# Reading an antibody interface with acylphosphatase

An arginine near the start of a helix in acylphosphatase sits in the middle of the site studied here, flanked by loops, strands and the exposed face of that helix. The binder is an antibody Fv, made of a heavy-chain and a light-chain variable domain. All structures and outcomes below are computed, and none was measured.

Target sequence: MSTAGPLKSVDYEVFGRVQGVCFRMYTEGEAKKIGVVGWVKNTSQGTVTGQVQGPEEKVESMKSWLSKIGSPSSRIDRTNFSNEKTISKLEYSNFSIRY

Starting design: VH: QVQLVQSGAEVKKPGASVKVSCKASGYTFTKSLINWMRQAPGQGLEWMGWINAANRLTTYADKFQGRVTFTLDTSISTAYMELSRLRSDDTAVYYCAREDLMTGYAYIDYWGQGTLVTVSS VL: DVVMTQSPLSLPVTLGQPASISCRSSQSLSKGFLRSPLHWYLQKPGQSPQLLIYLASIRFSGVPDRFSGSGSGTDFTLKISRVEAEDVGVYYCMQEMQLPRTFGQGTKLEIK

Co-folded model of the target and the binder:
Amino acid sequence: MSTAGPLKSVDYEVFGRVQGVCFRMYTEGEAKKIGVVGWVKNTSQGTVTGQVQGPEEKVESMKSWLSKIGSPSSRIDRTNFSNEKTISKLEYSNFSIRY
Amino acid sequence: QVQLVQSGAEVKKPGASVKVSCKASGYTFTKSLINWMRQAPGQGLEWMGWINAANRLTTYADKFQGRVTFTLDTSISTAYMELSRLRSDDTAVYYCAREDLMTGYAYIDYWGQGTLVTVSS
Amino acid sequence: DVVMTQSPLSLPVTLGQPASISCRSSQSLSKGFLRSPLHWYLQKPGQSPQLLIYLASIRFSGVPDRFSGSGSGTDFTLKISRVEAEDVGVYYCMQEMQLPRTFGQGTKLEIK
Repeated sequence: MSTAGPLKSVDYEVFGRVQGVCFRMYTEGEAKKIGVVGWVKNTSQGTVTGQVQGPEEKVESMKSWLSKIGSPSSRIDRTNFSNEKTISKLEYSNFSIRY
Repeated sequence: QVQLVQSGAEVKKPGASVKVSCKASGYTFTKSLINWMRQAPGQGLEWMGWINAANRLTTYADKFQGRVTFTLDTSISTAYMELSRLRSDDTAVYYCAREDLMTGYAYIDYWGQGTLVTVSS
Repeated sequence: DVVMTQSPLSLPVTLGQPASISCRSSQSLSKGFLRSPLHWYLQKPGQSPQLLIYLASIRFSGVPDRFSGSGSGTDFTLKISRVEAEDVGVYYCMQEMQLPRTFGQGTKLEIK
């Protein structure tokens, strides 16, 4: 059994038809399914933003979902990732919707 | 208090267009979706689509694609719905309604008073 | 499209008695998250619809606690513990899981 790889943290911003399509609720659901922590919110610019933390493989899976899949009725035009770094411990105990 | 005030009733002939306005107050207009619904006399509610006031992105129900246009004028916190090539079965009360994008949960909370559009020859 | 089916369509109730309205969706509204994006509205005679319950079970601000919502998956219920005269109108459920957003046909609540 291998131990989990390094813990990673990444910020994201999703552009497209991503507000009004349950994107935040599906993000929360997918994050819990994958086993990552962090948060998601709508912005006043019409985008969805947040932060994801967890083992590297799980963070990469979440990034793929945030850039390629999204909620059923969303249309993702692009997703920006930023501040990607290795962290020594998780900063959150769960994944939550913010406002 | 949140308020959406719509333009007055309209009578149109088949083939014409109608433009309904929806003026918002009591909240930050650009932090909302403006949804449009209609209700034919004696019938239920039908969702037509929305415009995102933050980025002007429109979404139309397939049934109305090609006939409806949503626009807005943020300087006066007003959304518009224009429906073209009117038919008699477009006779309905048309509603605008706010969806606050900055809450933790999204839902349509406040509705305009409705605008009756009657299409008759 | 997700079809929302309400029952009953007409609901005569004696003042002070409970009322229950059912809403069934053609697809599960529970996929991918904990809460169902299912909302309840009341349209009083001559008025615009007003929000009562969102996410199946959460009362909107100012809505009396005699209103409650429950359900998951495809089956949802709105209950009024003791009907008052001001509760008269047409009740609609609405889903926002998929576009287009769709409403049930409505349930007309009347005092008999």

Residues are numbered sequentially along each chain, rather than by an antibody convention. Each mutant is built from and compared with the working design, the best one so far.

## Mutant 1

What does heavy-chain M102→S, in CDR-H3, do?

Prediction: The mutant comes out far behind, and the swap is dropped. Methionine lies against target N42 and T43, whereas with serine the complex cannot be modelled reliably. A short polar side chain probably cannot supply the packing of a long, flexible one.

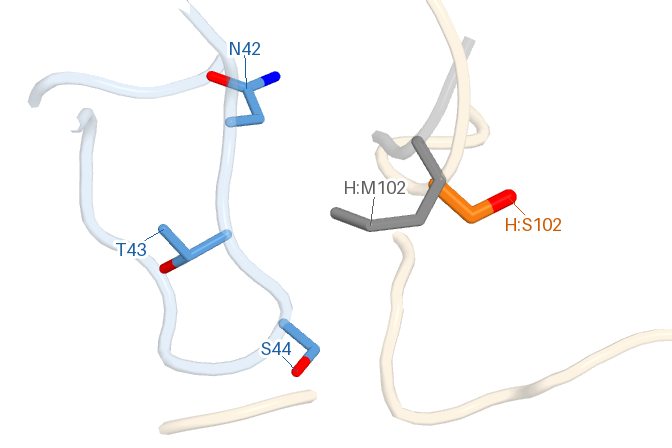
Heavy-chain M102→S is laid onto the earlier pose, with the old side chain gray, the new one orange and target N42, T43 and S44 blue. In every panel, a dashed line is a polar contact in that particular model; some don't hold up in repeat predictions, and the text doesn't count them.

## Mutant 2

How does heavy-chain N55→D + M102→L + G104→E fare?

Prediction: The modelled interaction gets much weaker, so the starting design stays. Originally, N55 in CDR-H2 grazes target Q45 and G46. In CDR-H3, M102 rests on target N42 and T43, and the G104 backbone hydrogen-bonds to target R24. The mutant has no dependable placement. Added negative charge or the branched leucine could be responsible, but their effects cannot be separated.

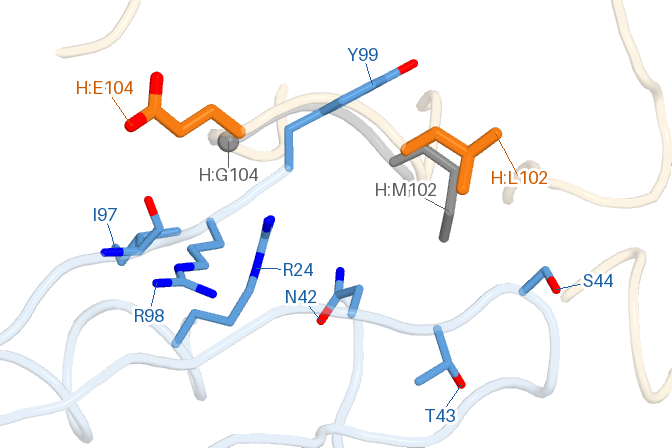
Heavy-chain G104→E + M102→L is shown with target R24, N42, T43, S44, I97, R98 and Y99.

## Mutant 3

What follows from heavy-chain W50→R + L101→K + A106→V?

Prediction: Predicted binding is greatly reduced, and none of the swaps is kept. Beforehand, W50 in CDR-H2 covers target R17, G20 and V21. In CDR-H3, L101 meets target Q19 and bonds through its backbone to target N42, while A106 skims target R24. The new arrangement is too uncertain to read. An arginine beside target R17 may be repelled, though any of the swaps could contribute.

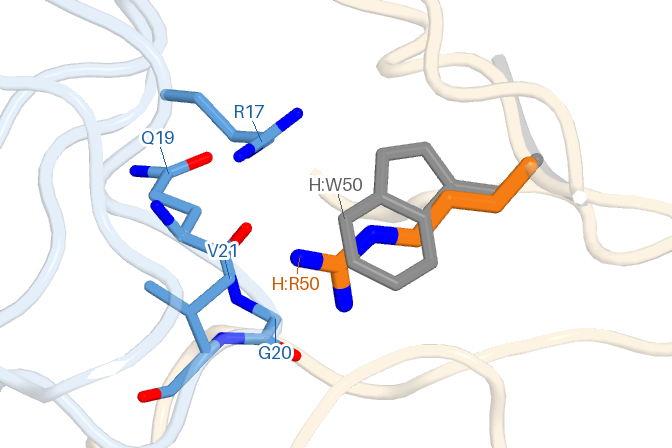
Heavy-chain W50→R is laid onto the earlier pose beside target R17, Q19, G20 and V21.

## Mutant 4

What is the effect of light-chain F33→L, in CDR-L1?

Prediction: Predicted affinity is much higher, and this becomes the working design. Leucine sits against target M25 and Y26, just as phenylalanine does. The gains appear next door: light-chain L34 now leans on target E28 and K32, and light-chain R35 forms a salt bridge with target E28. The smaller side chain plausibly lets the loop settle along the helix while preserving its hydrophobic contact.

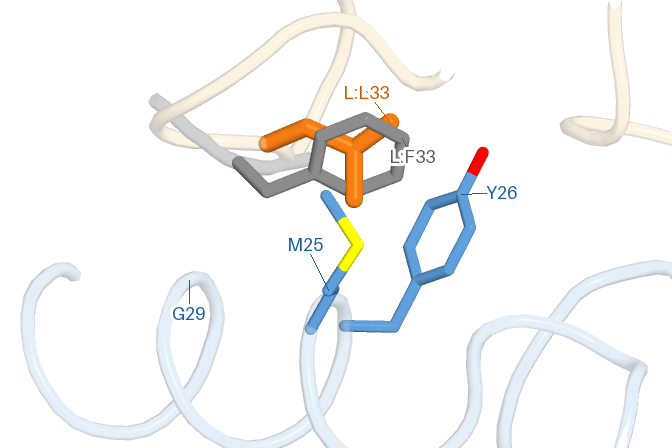
Light-chain F33→L appears with target M25, Y26 and G29.

## Mutant 5

How does heavy-chain M102→N + light-chain P37→V + light-chain L99→S compare?

Prediction: It falls far behind and is set aside. Asparagine gives up the packing on target N42 and T43 and only brushes target Y99. Valine, in CDR-L1, retains proline's contacts with target C22 and M25. In CDR-L3, leucine touches target R17, V21 and S73, with a backbone bond to the last, but serine hardly reaches even S73.

New hydrogen bonds form to target R17, yet nearby packing is lost, as is the bond from heavy-chain G104 to target R24. Trading hydrophobic side chains for short polar ones is a likely cause, consistent with mutant 1.

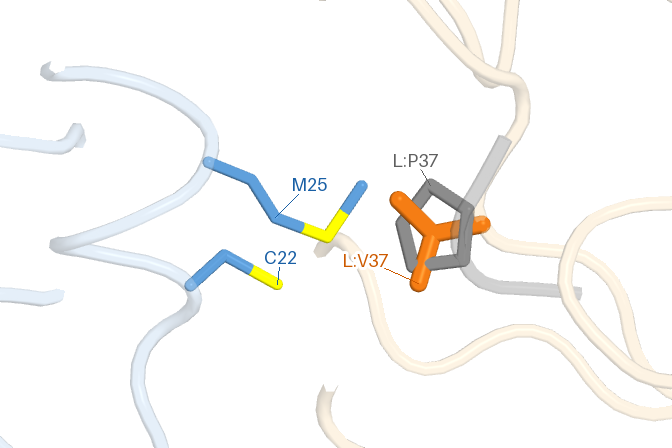
Light-chain P37→V is drawn beside target C22 and M25.

## Mutant 6

What happens with heavy-chain A54→L, in CDR-H2?

Prediction: The modelled interaction gets far weaker, so alanine stays. Alanine lightly touches target S44, Q45 and G46. Leucine presses on target S44 and Q45, but heavy-chain K31 loses its packing on target S44, and light-chain L99 on target R17. Extra bulk at this turn may shift the antibody, so that a local gain costs contact elsewhere.

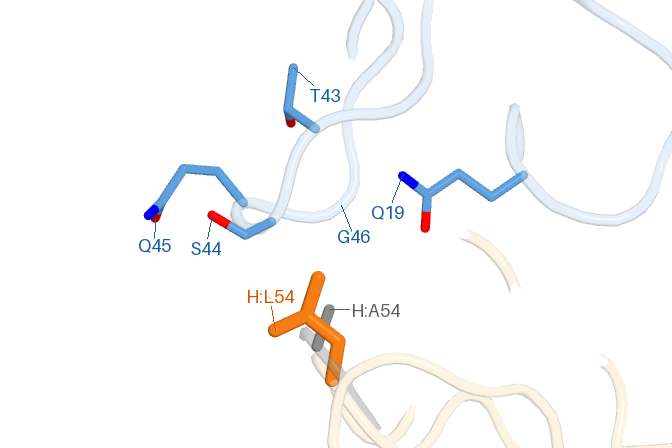
Heavy-chain A54→L is shown near target Q19, T43, S44, Q45 and G46.

## Mutant 7

Where does heavy-chain L57→K, in CDR-H2, leave the design?

Prediction: Predicted affinity is much lower, and the swap is discarded. Leucine lies along target R17, while lysine finds no lasting partner. Arginine offers a hydrocarbon stem for nonpolar packing, but its positive tip probably repels lysine.

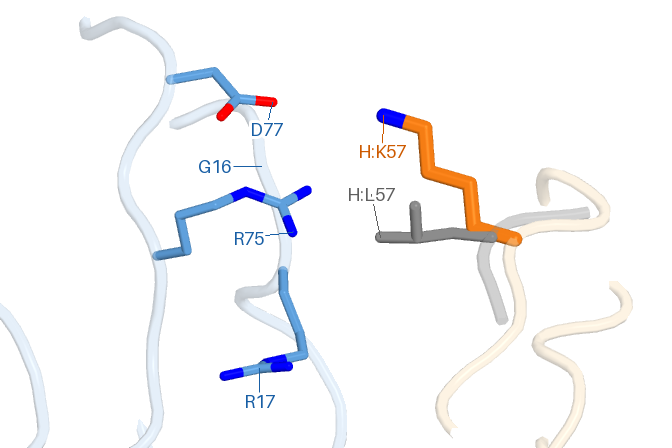
Heavy-chain L57→K appears with target G16, R17, R75 and D77.

## Mutant 8

What does heavy-chain K31→D, in CDR-H1, do?

Prediction: Predicted binding is improved, and aspartate joins the working design. Lysine rests on target S44, which aspartate only grazes, and light-chain P37 loses its contact with target M25. These contacts do not explain the gain. One possibility is that negative charge better suits a site bearing several arginines.

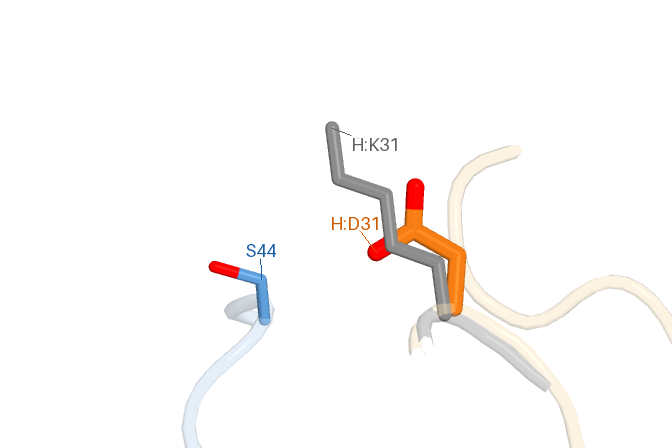
Heavy-chain K31→D is drawn next to target S44.

## Mutant 9

How does heavy-chain A53→N + T59→S + G104→Q fare?

Prediction: The mutant comes out ahead, and all three swaps are carried forward. In CDR-H2, position 53 has no stable target contact before or after, and serine at 59 loosens threonine's contact with target R17. In CDR-H3, glutamine keeps the backbone bond to target R24 and adds packing against target I97 and Y99.

Elsewhere, heavy-chain W50 gains a hydrogen bond to the target G20 backbone but leaves target V21. Light-chain M97 meets target Y26, and light-chain L99 leaves target R17. Glutamine's reach is an attractive explanation, although no mutant tests it alone.

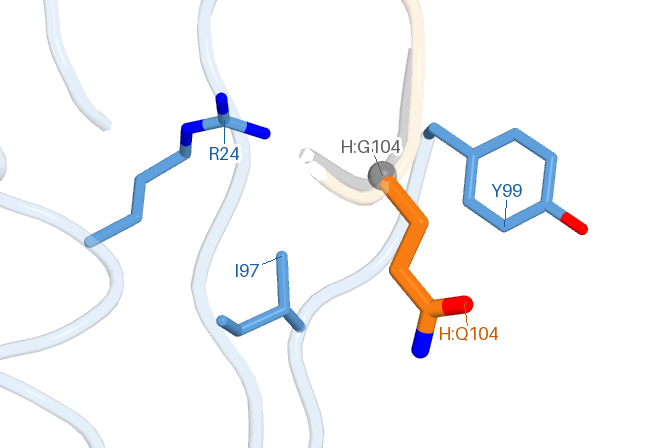
Heavy-chain G104→Q is shown with target R24, I97 and Y99.

## Mutant 10

What results from heavy-chain A54→G + light-chain L55→P + light-chain L99→R?

Prediction: Predicted binding is reduced, so the working design stands. Glycine retains only a faint touch on target S44. In CDR-L2, proline loses leucine's contact with target M25. Arginine keeps the backbone bond to target S73 but not the packing on target V21 and S73. The salt bridge from light-chain R35 to target E28 also disappears. Lost leucine packing may be the main cost, but no single swap can be blamed.

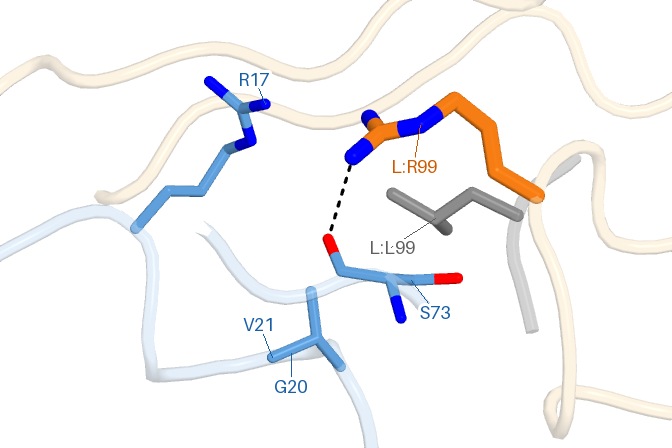
Light-chain L99→R appears beside target R17, G20, V21 and S73.

## Mutant 11

What is the effect of heavy-chain W50→H?

Prediction: Predicted binding is essentially unchanged, and tryptophan stays. Histidine still lies on target G20, but lacks tryptophan's bond to that backbone and its packing on target R17. Heavy-chain S59 gains a hydrogen bond to target R17, which may compensate for the smaller ring.

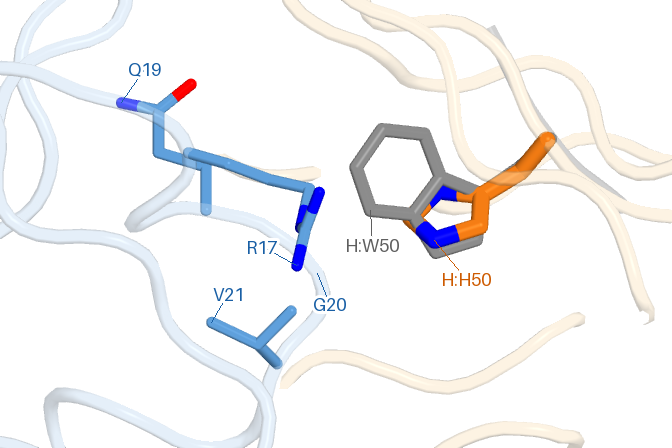
Heavy-chain W50→H is drawn with target R17, Q19, G20 and V21.

## Mutant 12

How does heavy-chain T103→G, in CDR-H3, compare?

Prediction: It comes out about level and is not adopted. Both residues bond to target R24 through the backbone, which presumably makes the side chain dispensable. Heavy-chain Q104 adds a hydrogen bond to the target I97 backbone without evident benefit.

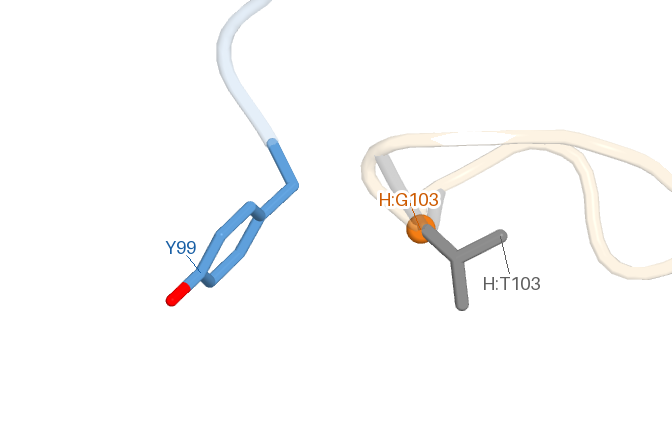
Heavy-chain T103→G is shown near target Y99.

## Mutant 13

What happens with heavy-chain Y105→F, in CDR-H3?

Prediction: The modelled interaction is about as strong as before, so tyrosine remains. Either ring rests against target M25 and I97, suggesting that the hydroxyl contributes little. The bond from heavy-chain Q104 to the target I97 backbone appears here too.

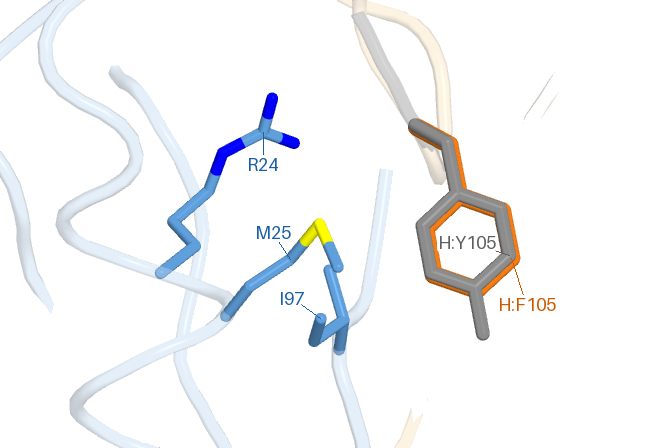
Heavy-chain Y105→F appears with target R24, M25 and I97.

## Mutant 14

What does light-chain M97→Y, in CDR-L3, do?

Prediction: Predicted affinity holds roughly steady, and methionine is retained. Tyrosine preserves the packing on target Y26 and adds a backbone hydrogen bond to it. Such a bond may bring little when it replaces one to water.

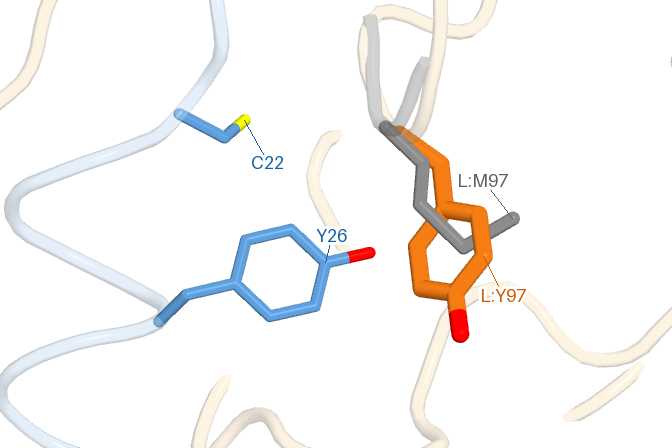
Light-chain M97→Y is drawn beside target C22 and Y26.

## Mutant 15

How does heavy-chain L57→F fare?

Prediction: The mutant is neither clearly ahead nor behind, so leucine stays. Phenylalanine maintains the contact with target R17 and extends to target G16. Taken with the lysine in mutant 7, this suggests that nonpolar character matters more here than exact shape.

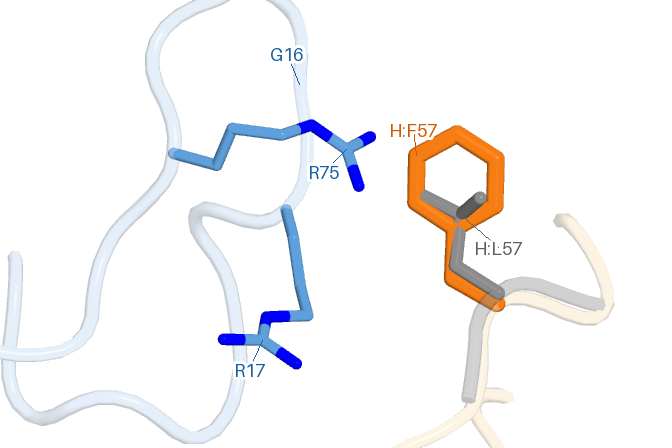
Heavy-chain L57→F is shown with target G16, R17 and R75.

## Mutant 16

What follows from light-chain M97→P?

Prediction: Predicted binding is about the same, and the swap is not kept. Proline takes over methionine's contact with target Y26, while light-chain E96 now touches target C22. Three quite different side chains perform alike, so this position seems permissive.

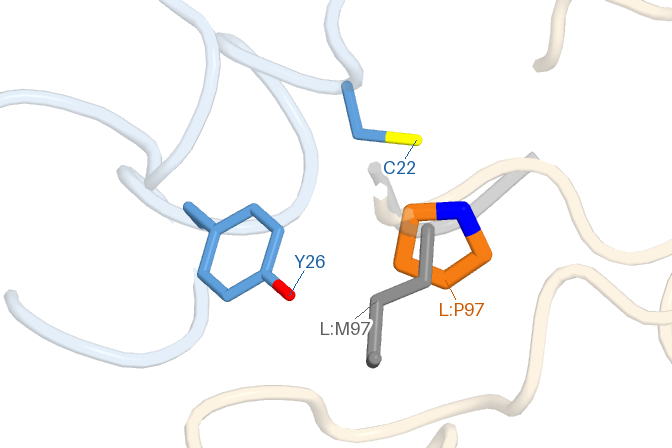
Light-chain M97→P appears near target C22 and Y26.

## Mutant 17

What is the effect of heavy-chain Y105→W?

Prediction: The modelled interaction shows no clear change, and tyrosine stays. Tryptophan lies against the same target residues, M25 and I97. The patch apparently has room for a larger ring without rewarding it.

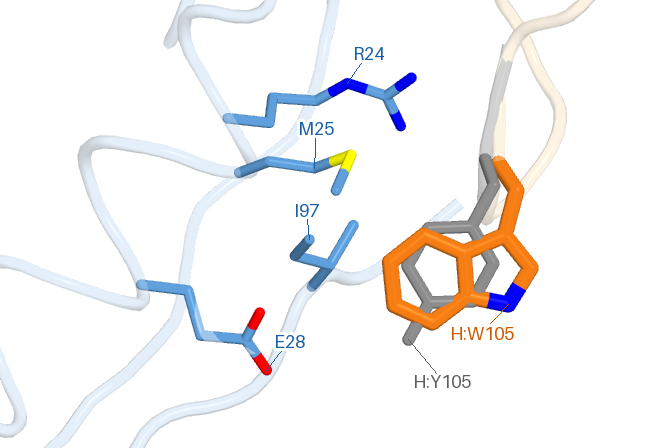
Heavy-chain Y105→W is drawn with target R24, M25, E28 and I97.

## What this target wants from a binder

The best design overall is mutant 9, which comes out far ahead of the start in the prediction and has a confidently modelled interface. It carries light-chain F33→L and heavy-chain K31→D + A53→N + T59→S + G104→Q.

Final design: VH: QVQLVQSGAEVKKPGASVKVSCKASGYTFTDSLINWMRQAPGQGLEWMGWINNANRLTSYADKFQGRVTFTLDTSISTAYMELSRLRSDDTAVYYCAREDLMTQYAYIDYWGQGTLVTVSS VL: DVVMTQSPLSLPVTLGQPASISCRSSQSLSKGLLRSPLHWYLQKPGQSPQLLIYLASIRFSGVPDRFSGSGSGTDFTLKISRVEAEDVGVYYCMQEMQLPRTFGQGTKLEIK

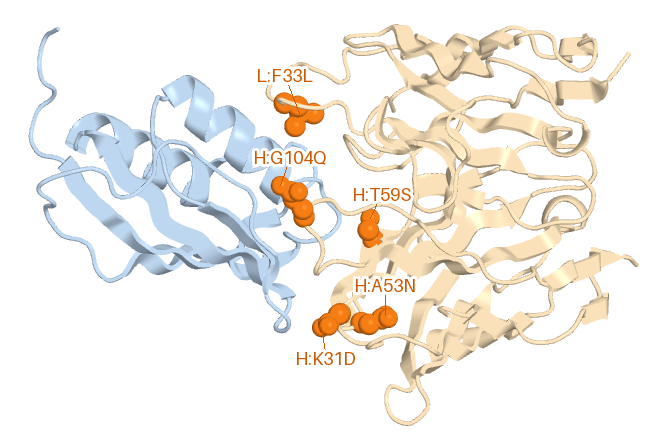
The final complex shows the target in pale blue and the binder in pale orange, with side chains that differ from the start as orange spheres.

Along the target helix, the predictions favor leucine over phenylalanine at light-chain 33, against target M25 and Y26, with light-chain L34 and R35 engaging target E28. They also favor keeping light-chain L55 on target M25 and light-chain L99 on target V21 and S73, although those positions change only in combinations.

In CDR-H3, the favored arrangement places heavy-chain M102 on target N42 and T43, and uses the backbone of heavy-chain 103 and 104 to hold target R24. Glutamine at heavy-chain 104 belongs to a favorable combination, and any of the three aromatics tried serves at heavy-chain 105. Around target R17 and G20, the predictions favor a nonpolar residue at heavy-chain 57 and accept tryptophan or histidine at heavy-chain 50. Near target S44, they prefer aspartate to lysine at heavy-chain 31.

The clearest things to avoid, by these predictions, are a short polar residue at heavy-chain 102, leucine's bulk at heavy-chain 54 and lysine at heavy-chain 57. An added contact alone does not ensure higher predicted affinity, so each swap is best judged by what happens across the whole interface.